Biochemist: How does a binder grip an exposed strand that mixes charged and greasy side chains, while also covering the helices beside it? That is the problem posed by this CBS domain containing protein from Halobacteria.

The target sequence is: MMIRTTVESVDLRSPPPITPETPVTEAAHSLRRPPVSALPVLEDGSVVGIVTESDIVALVAETDERPATRTIMSAPVTTISPTATITDAAETMRTHGVKHLPVVSDGVYRGLLSARTLAPYLSRHRLEIEWQDEPMRVEATEGRGLTAGN

The starting minibinder, of 92 residues, is: SSTRRLRRRDGDVVEFVYDGIRVEVRARGPRATVTLESERYVAVADLDLKRYRVTILFGLEGGDLLVAVERRPKDSDHSDVWFPAVRDAADR

A model of the two together, with the target as the first chain:
């Protein structure tokens, strides 16, 4: 028998949701706090979108206007059930090209799953890789160097 | 679980196996390609080691190869995480 870990077993560290009427400046303030990288957008208790840092950057690149969140939010949103396996969640993120999935059960928002939060639950092994730069050679001199003319 | 730390120079290749997953790290200058291969699946991650410290998280769950890549700029606490494509090993 194989026991598979589900999304509901993950400790979701969810930011407070915003609404479609929330000004993008308020959303941007919330996104400035690490590790917050996305905000769920709720309307009448239902998830209607997500706002990411990329959405804010795209807005600023296009205009000086500061509209309501509904103008820039990602919609429709891909969601995941709390009973889905963590494997299903990772595949959903990959195939839909998203790094955040609202967790929804029976139309009720439960929290926001991120790739960063999910990754430790998927792995049994860690491989840490570093580039070893060549050491800079430092030569001690006590004299004054002479400048060679060009 | 286990942790392995590697320091890479240009031209280095390292291979090892964890839990039936063959891992190859091939360095080309400050870049590396990591290939993870199980019996059925393969995943490949291309890495920029000049700018980033990289952690590969990997394992098998129910025969499925699971790989996550976390990269962190060397002078920042911010990290980025993604899941590389996993392909059938026979389709290489």
């Amino acid at each position: 028998m194989m026991i598979r870990t589900t999304v509901e077993s993950v400790d979701l560290r969810s930011p407070p949701p915003i609404t479609p009427e929330t000004p993008v400046t308020e959303a941007a303030h919330s996104l400035r706090r690490p590790p917050v990288s996305a905000l769920p957008v709720l309307e009448d208790g239902s998830v209607v979108g997500i706002v990411t840092e990329s959405d804010i950057v795209a807005l600023v690149a296009e205009t000086d206007e500061r509209p309501a969140t509904r103008t820039i939010m990602s919609a429709p949103v891909t969601t995941i059930s709390p009973t889905a396996t963590i494997t299903d969640a990772a595949e959903t993120m990959r195939t839909h090209g998203v790094k955040h999935l609202p967790v929804v059960s029976d139309g009720v928002y439960r929290g926001l799953l991120s790739a960063r939060t999910l990754a430790p639950y998927l792995s049994r092994h860690r491989l840490e890789i570093e580039w070893q730069d060549e050491p800079m050679r430092v030569e001690a001199t006590e004299g004054r160097g002479l400048t060679a003319g060009n | 679980s286990s942790t392995r730390r590697l320091r890479r120079r240009d031209g280095d290749v390292v291979e090892f196996v964890y839990d039936g997953i063959r891992v190859e790290v091939r360095a080309r200058g400050p870049r590396a390609t990591v290939t993870l291969e199980s019996e059925r699946y393969v995943a490949v991650a291309d890495l920029d080691l000049k700018r980033y410290r990289v952690t590969i998280l990997f394992g098998l769950e129910g025969g499925d190869l699971l790989v996550a890549v976390e990269r962190r700029p060397k002078d920042s606490d911010h990290s980025d995480v993604w899941f590389p494509a996993v392909r059938d090993a026979a389709d290489r």

Structural biologist: Every structure and every change in binding here is computed rather than measured. Two binder strands pair with either side of target residues R124 to E130, while others cover the helices. Each step mutates the current lead and is compared with it.

Biochemist: What is the verdict on R7K with G62S?

Structural biologist: R7 grazes target E130 and Q132, and G62 grazes target M2. The prediction is strongly unfavourable, with no reliable bound pose. Such faint contacts don't explain it, though the loop may need glycine's flexibility.

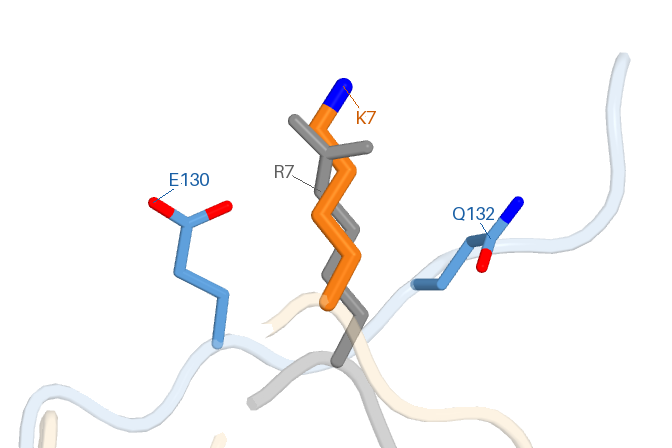
R7K overlaid on the earlier pose near target E130 and Q132, with the old side chain gray, the new orange and target residues blue. Each close-up shows one of several predicted models, with close polar atoms joined by dashes; only those that persist from model to model count as bonds in the text.

Biochemist: What are G29Q and T55I likely to do?

Structural biologist: G29 skims target W131, and T55 rests against target R126. They are expected to diminish binding greatly. No convincing complex emerges; losing either a loop glycine or a hydroxyl beside arginine could be responsible.

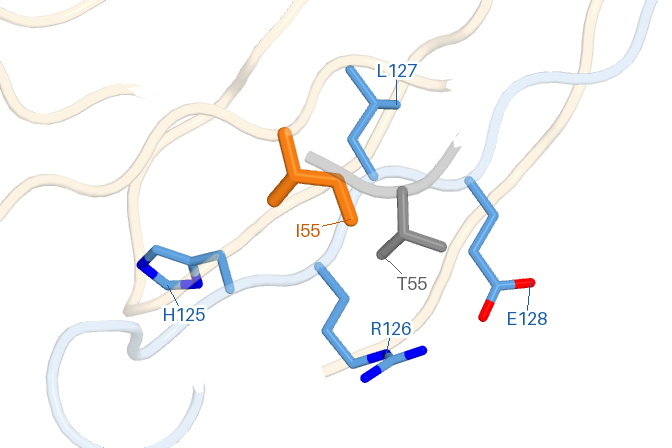
T55I overlaid on the earlier pose beside target H125 to E128.

Biochemist: What do I56N and E61K do to affinity?

Structural biologist: I56 meets target L127 through backbone and side chain, while E61 brushes target R4, T5 and T87. Predicted affinity falls sharply, and the pose becomes uncertain. A polar amide probably suits that leucine poorly, although the charge reversal may also matter.

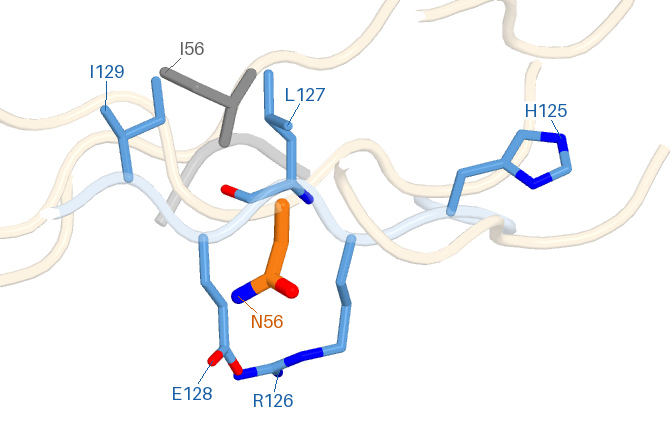
I56N overlaid on the earlier pose beside target H125 to I129.

Biochemist: How would you judge A68V with A85I?

Structural biologist: A68 sits against target A119, and A85 hardly reaches target R94. Unfavourable; modelled binding goes down. Both replacements keep those contacts, so the cause is unclear, though the extra bulk may fit awkwardly.

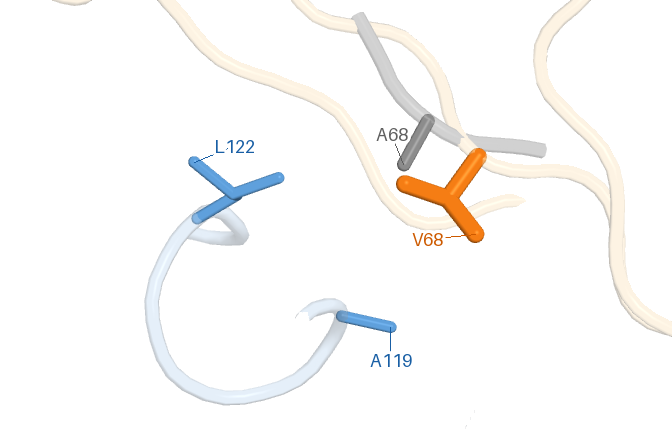
A68V beside target A119 and L122.

Biochemist: What should I expect from S1Q with T3E?

Structural biologist: S1 grazes target R124, and T3 lies against target R126. Likely no change in computed binding. E3 forms a salt bridge with that R126 but approaches target E128, so attraction and repulsion may cancel.

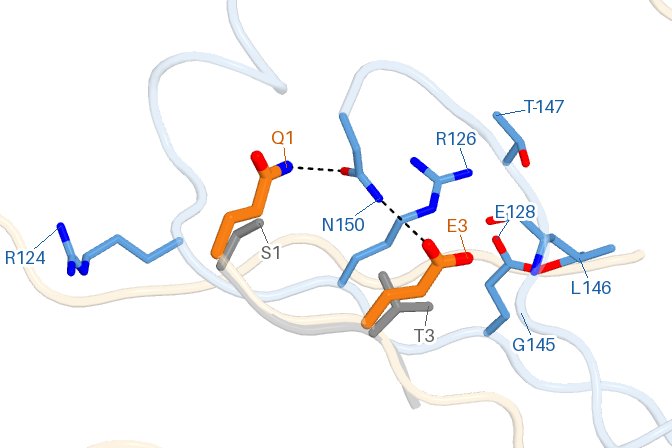
T3E and S1Q near target R124, R126 and E128, with the old binder overlaid on the new pose.

Biochemist: How does affinity respond to Y18E with A85P?

Structural biologist: Y18 leans on target H125, and A85 lies at the edge of target R94. Predicted affinity rises, making this the current lead. E18 keeps the histidine contact and binder D19 now nestles there too, while P85 remains peripheral. Glutamate may suit the histidine, or proline may stiffen its loop; neither mutation is isolated.

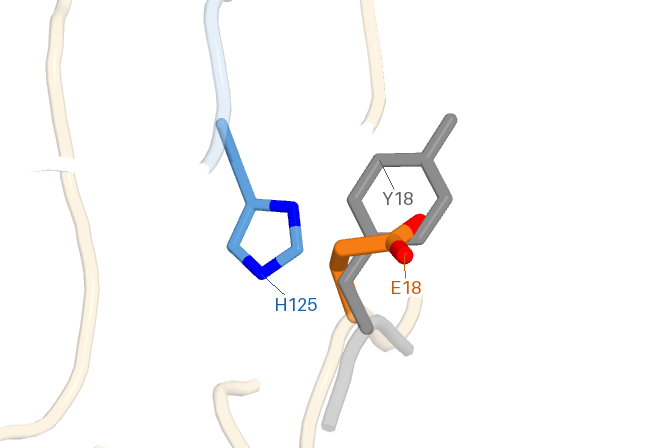
Y18E beside target H125.

Biochemist: Your verdict on E18H with S79Y?

Structural biologist: E18 touches target H125, and S79 hydrogen-bonds to target R116. Unfavourable; predicted binding drops. H18 gains a hydrogen bond to the histidine, but Y79 merely rests against the arginine, and binder R8 loses its backbone pairing with target Q132. The lost bonds may outweigh the gain.

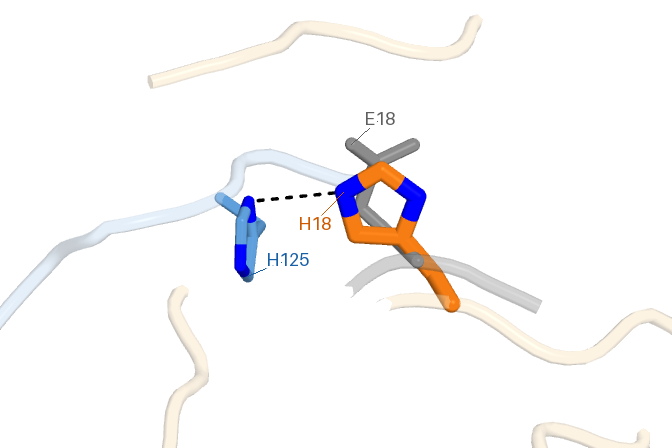
E18H beside target H125.

Biochemist: What is the likely effect of S1E with F83R?

Structural biologist: S1 touches target R124, while F83 nestles among target A90, M93, R94, A115, L118 and L122. Binding is expected to diminish severely, and no dependable pose remains. Burying a charge in that largely nonpolar pocket is the probable cause, though S1E could contribute.

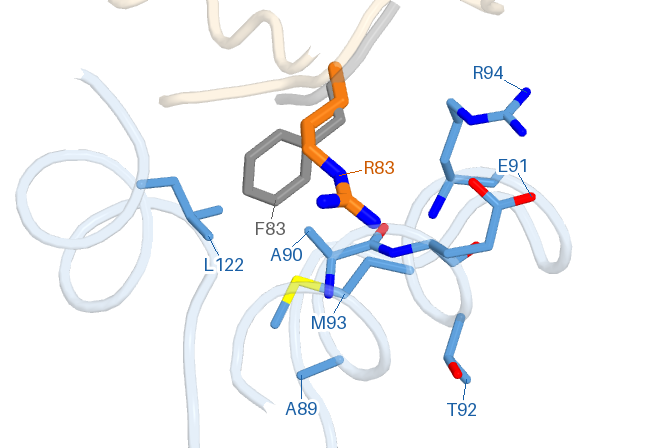
F83R overlaid on the earlier pose near target A90, M93, R94 and L122.

Biochemist: Do L57Y and F58Y move affinity?

Structural biologist: L57 contacts target A119 and R126; F58 lies against target H125 and pairs with the strand's backbone. They leave computed affinity about where it is. Y57 adds target P120 and Y58 adds target R126, which binder T55 relinquishes. Both positions seem to tolerate tyrosine without profiting.

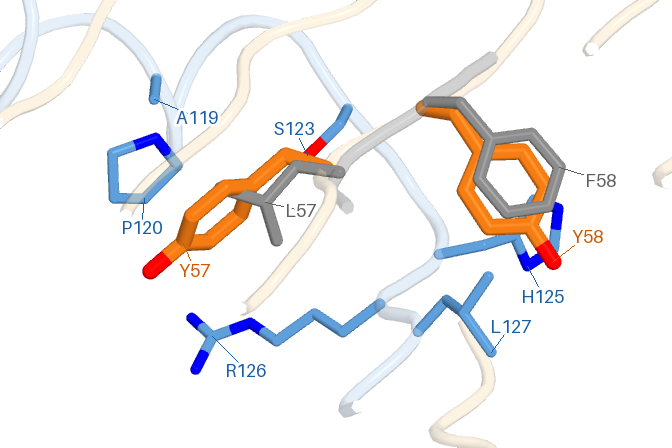
L57Y and F58Y near target A119, P120, H125 and R126.

Biochemist: How do you rate T3D with R5K?

Structural biologist: T3 touches target R126, and R5 forms a salt bridge with target E128. Neutral; modelled binding is flat. D3 bridges to the arginine but sits near the glutamate, K5 loses its bridge, and binder R53 gains one with target E130. These exchanges plausibly balance.

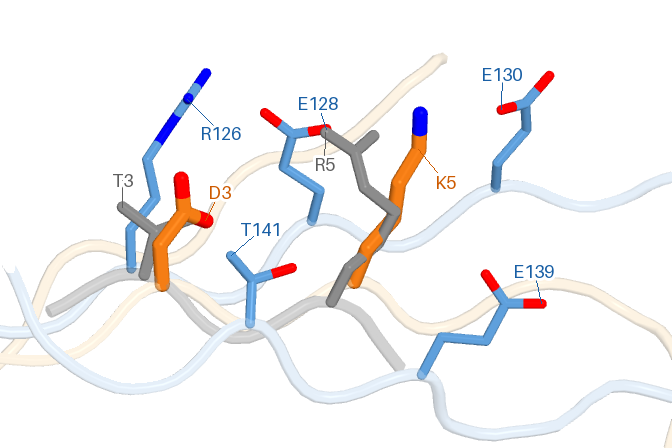
T3D and R5K near target R126, E128 and E130.

Biochemist: What might R9L and L57N do?

Structural biologist: R9 rests on target Q132, and L57 on target A119 and R126. They likely diminish binding, by the prediction. L9 finds no lasting partner, N57 shifts to target S123, and binder R8 loses contacts with target I129 and Q132. Either mutation could loosen the grip.

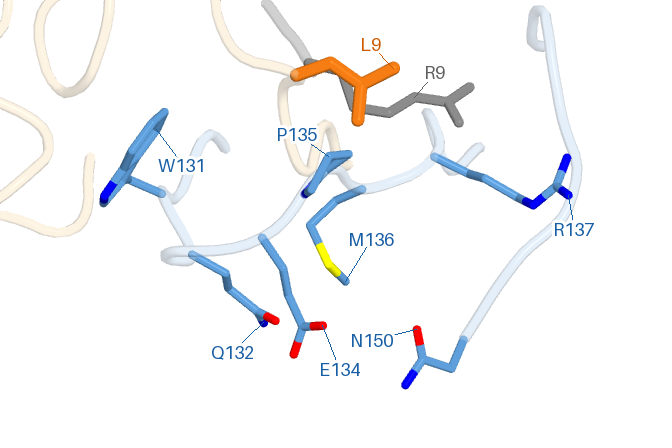
R9L near target W131, Q132 and P135.

Biochemist: What happens to affinity with L57Q and S79D?

Structural biologist: L57 spans target A119 and R126, and S79 hydrogen-bonds to target R116. Predicted affinity is reduced. D79 gains a salt bridge there, but Q57 retains only the alanine contact, and binder I56 stops packing against target L127. Lost nonpolar packing may cost more than the bridge returns.

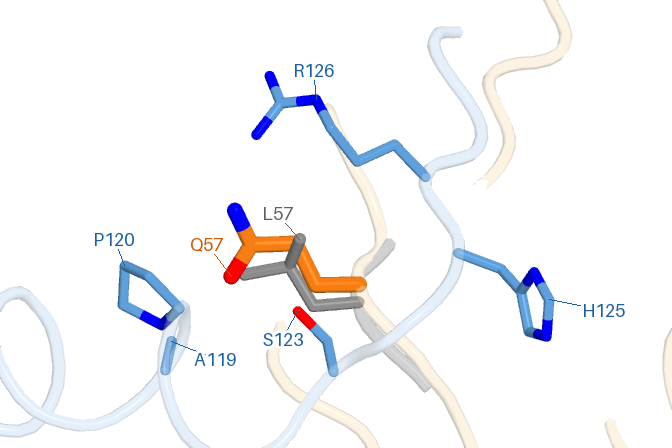
L57Q near target A119, S123 and R126.

Biochemist: What verdict do E18N and L57M get?

Structural biologist: E18 meets target H125, and L57 again target A119 and R126. Neutral; computed binding holds level. N18 keeps the histidine contact and M57 the alanine. This suggests that position 18 needs no charge and, since methionine and glutamine keep the same partner, that greasiness helps at 57.

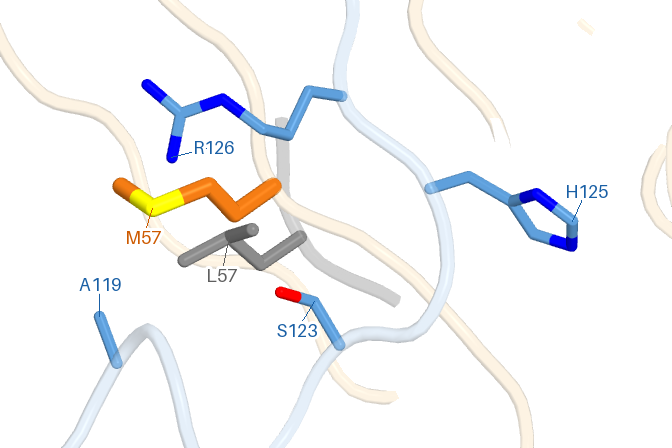
L57M near target A119, S123 and R126.

Biochemist: What are I56V and V81I likely to change?

Structural biologist: I56 presses against target L127, and V81 against target A115 and R116. Likely nothing in predicted binding. V56 keeps its backbone pairing but loses the packing, while I81 adds target A119 and a backbone hydrogen bond to target K99, perhaps compensating.

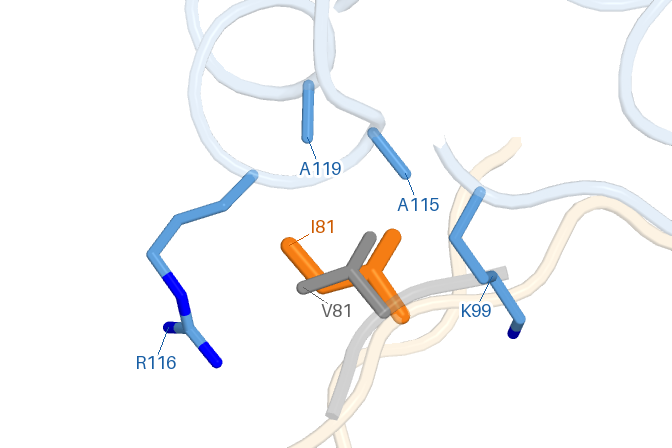
V81I among target K99, A115, R116 and A119.

Biochemist: What do G59H and E61Q do to affinity?

Structural biologist: G59 only skims target H125, and E61 target R4, T87 and R124. They raise modelled affinity, and both join the current lead. H59 settles against target S123 and R124, and Q61 against target I3, although binder L66 eases off target L122. Turning marginal contacts into fuller ones probably helps, through either mutation or both.

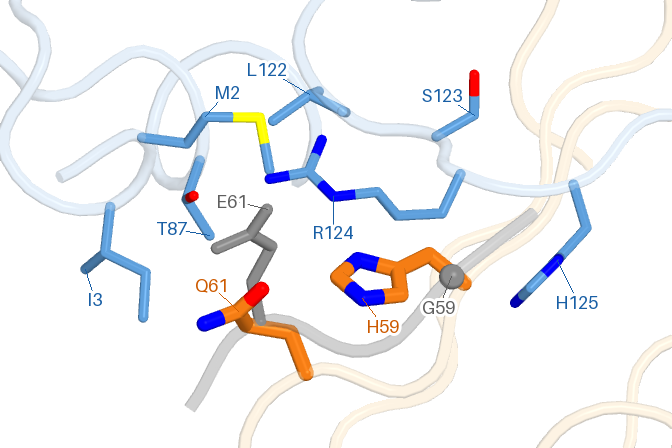
G59H and E61Q near target I3, S123 and R124.

Biochemist: How would you judge T3Q with V54Y?

Structural biologist: T3 touches target R126, and V54 pairs with the backbone of target I129. Neutral; predicted binding is flat. Both contacts persist, and Q3 adds backbone bonding to target T141 without evident benefit. Position 54 binds through its main chain, which may explain its tolerance.

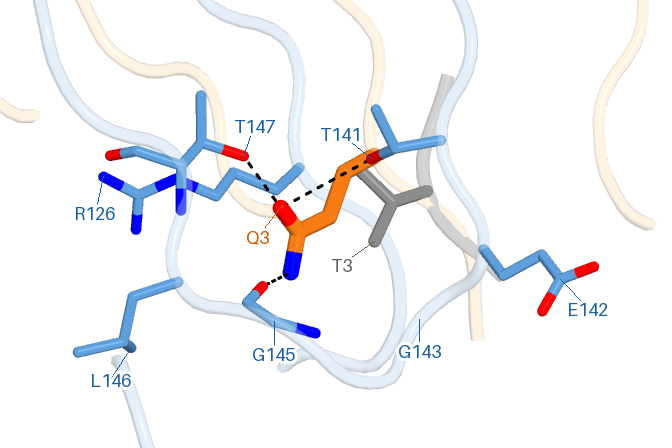
T3Q near target R126 and T141.

Biochemist: What would you expect of R53K with F58Q?

Structural biologist: R53 brushes target I129 and E130; F58 pairs with target R124 and H125 and covers the histidine. Binding is expected to diminish. K53 gains a salt bridge with target E128 and Q58 keeps its partners, but binder H59 and S79 each lose a contact. An amide may replace an aromatic face poorly, though the contacts don't settle it.

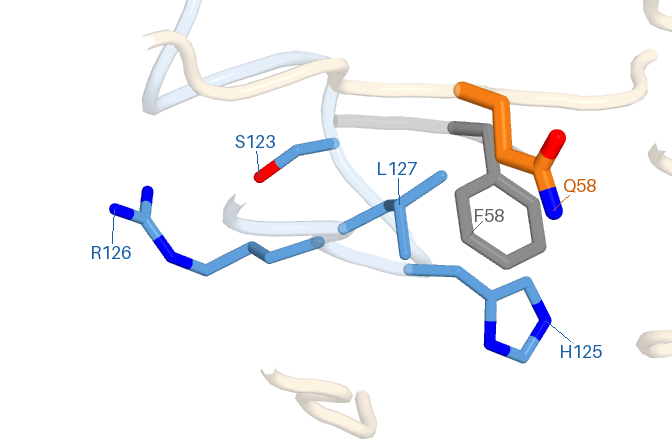
F58Q near target S123, H125 and R126.

Biochemist: And affinity with L66W and P84V?

Structural biologist: L66 now scarcely reaches target L122, and P84 grazes target R94. Computed affinity rises, so both are kept. W66 spreads across target T87, A90, E91, R94 and L122, while V84 stays marginal. Binder L65 and H78 gain hydrogen bonds to target R94 and E53, respectively. The broad indole is a plausible reason, but removing proline may also help.

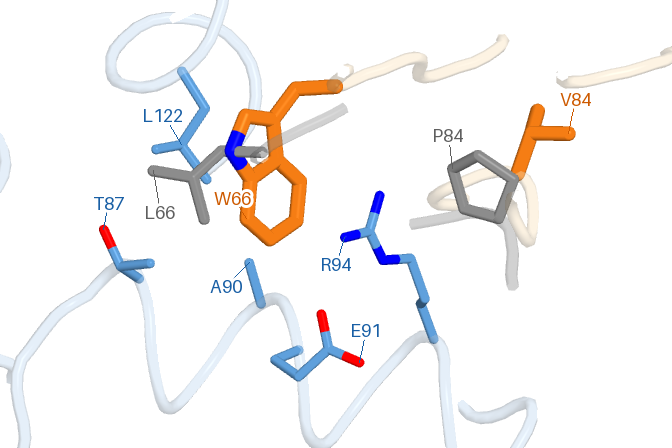
L66W and P84V near target T87, A90, E91, R94 and L122.

Biochemist: Which design ranks highest overall?

Structural biologist: That one, carrying Y18E, G59H, E61Q, L66W, P84V and A85P. It has a confidently modelled interface and is predicted to bind far better than the start.

Its sequence is: SSTRRLRRRDGDVVEFVEDGIRVEVRARGPRATVTLESERYVAVADLDLKRYRVTILFHLQGGDLWVAVERRPKDSDHSDVWFVPVRDAADR

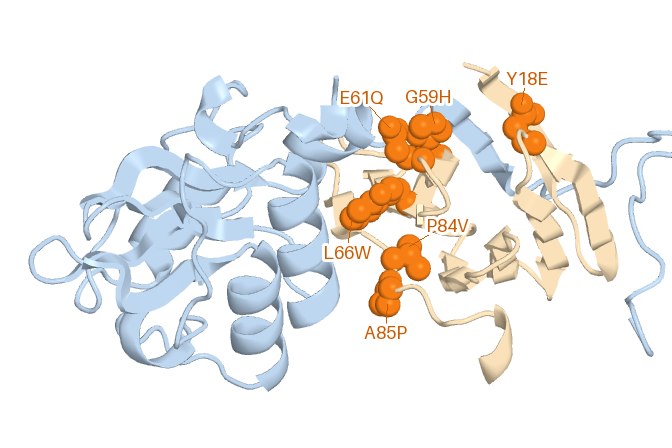
The whole final complex, with the target pale blue, the binder pale orange and side chains that differ from the start as orange spheres.

Biochemist: So what does this target want from a binder?

Structural biologist: The predictions favour backbone pairing along both edges of the target strand, from binder positions 2 to 8 and 54 to 58. They favour nonpolar side chains at 56 and 57, an aromatic ring at 58, and polar residues that reach the target at 59 and 61. Glutamate or asparagine serves at 18, beside target H125. Over the helices, they favour large aromatics at binder positions 66 and 83, with serine at 79 hydrogen-bonding to target R116.

They argue against a charge at 83, amides at 56 to 58 and, more tentatively, replacing the loop glycines at 29 and 62. Extra salt bridges bring no clear gain. Because the mutations come in pairs, each preference is an inference, but the predictions broadly favour preserving the paired strands and extending the packing around them.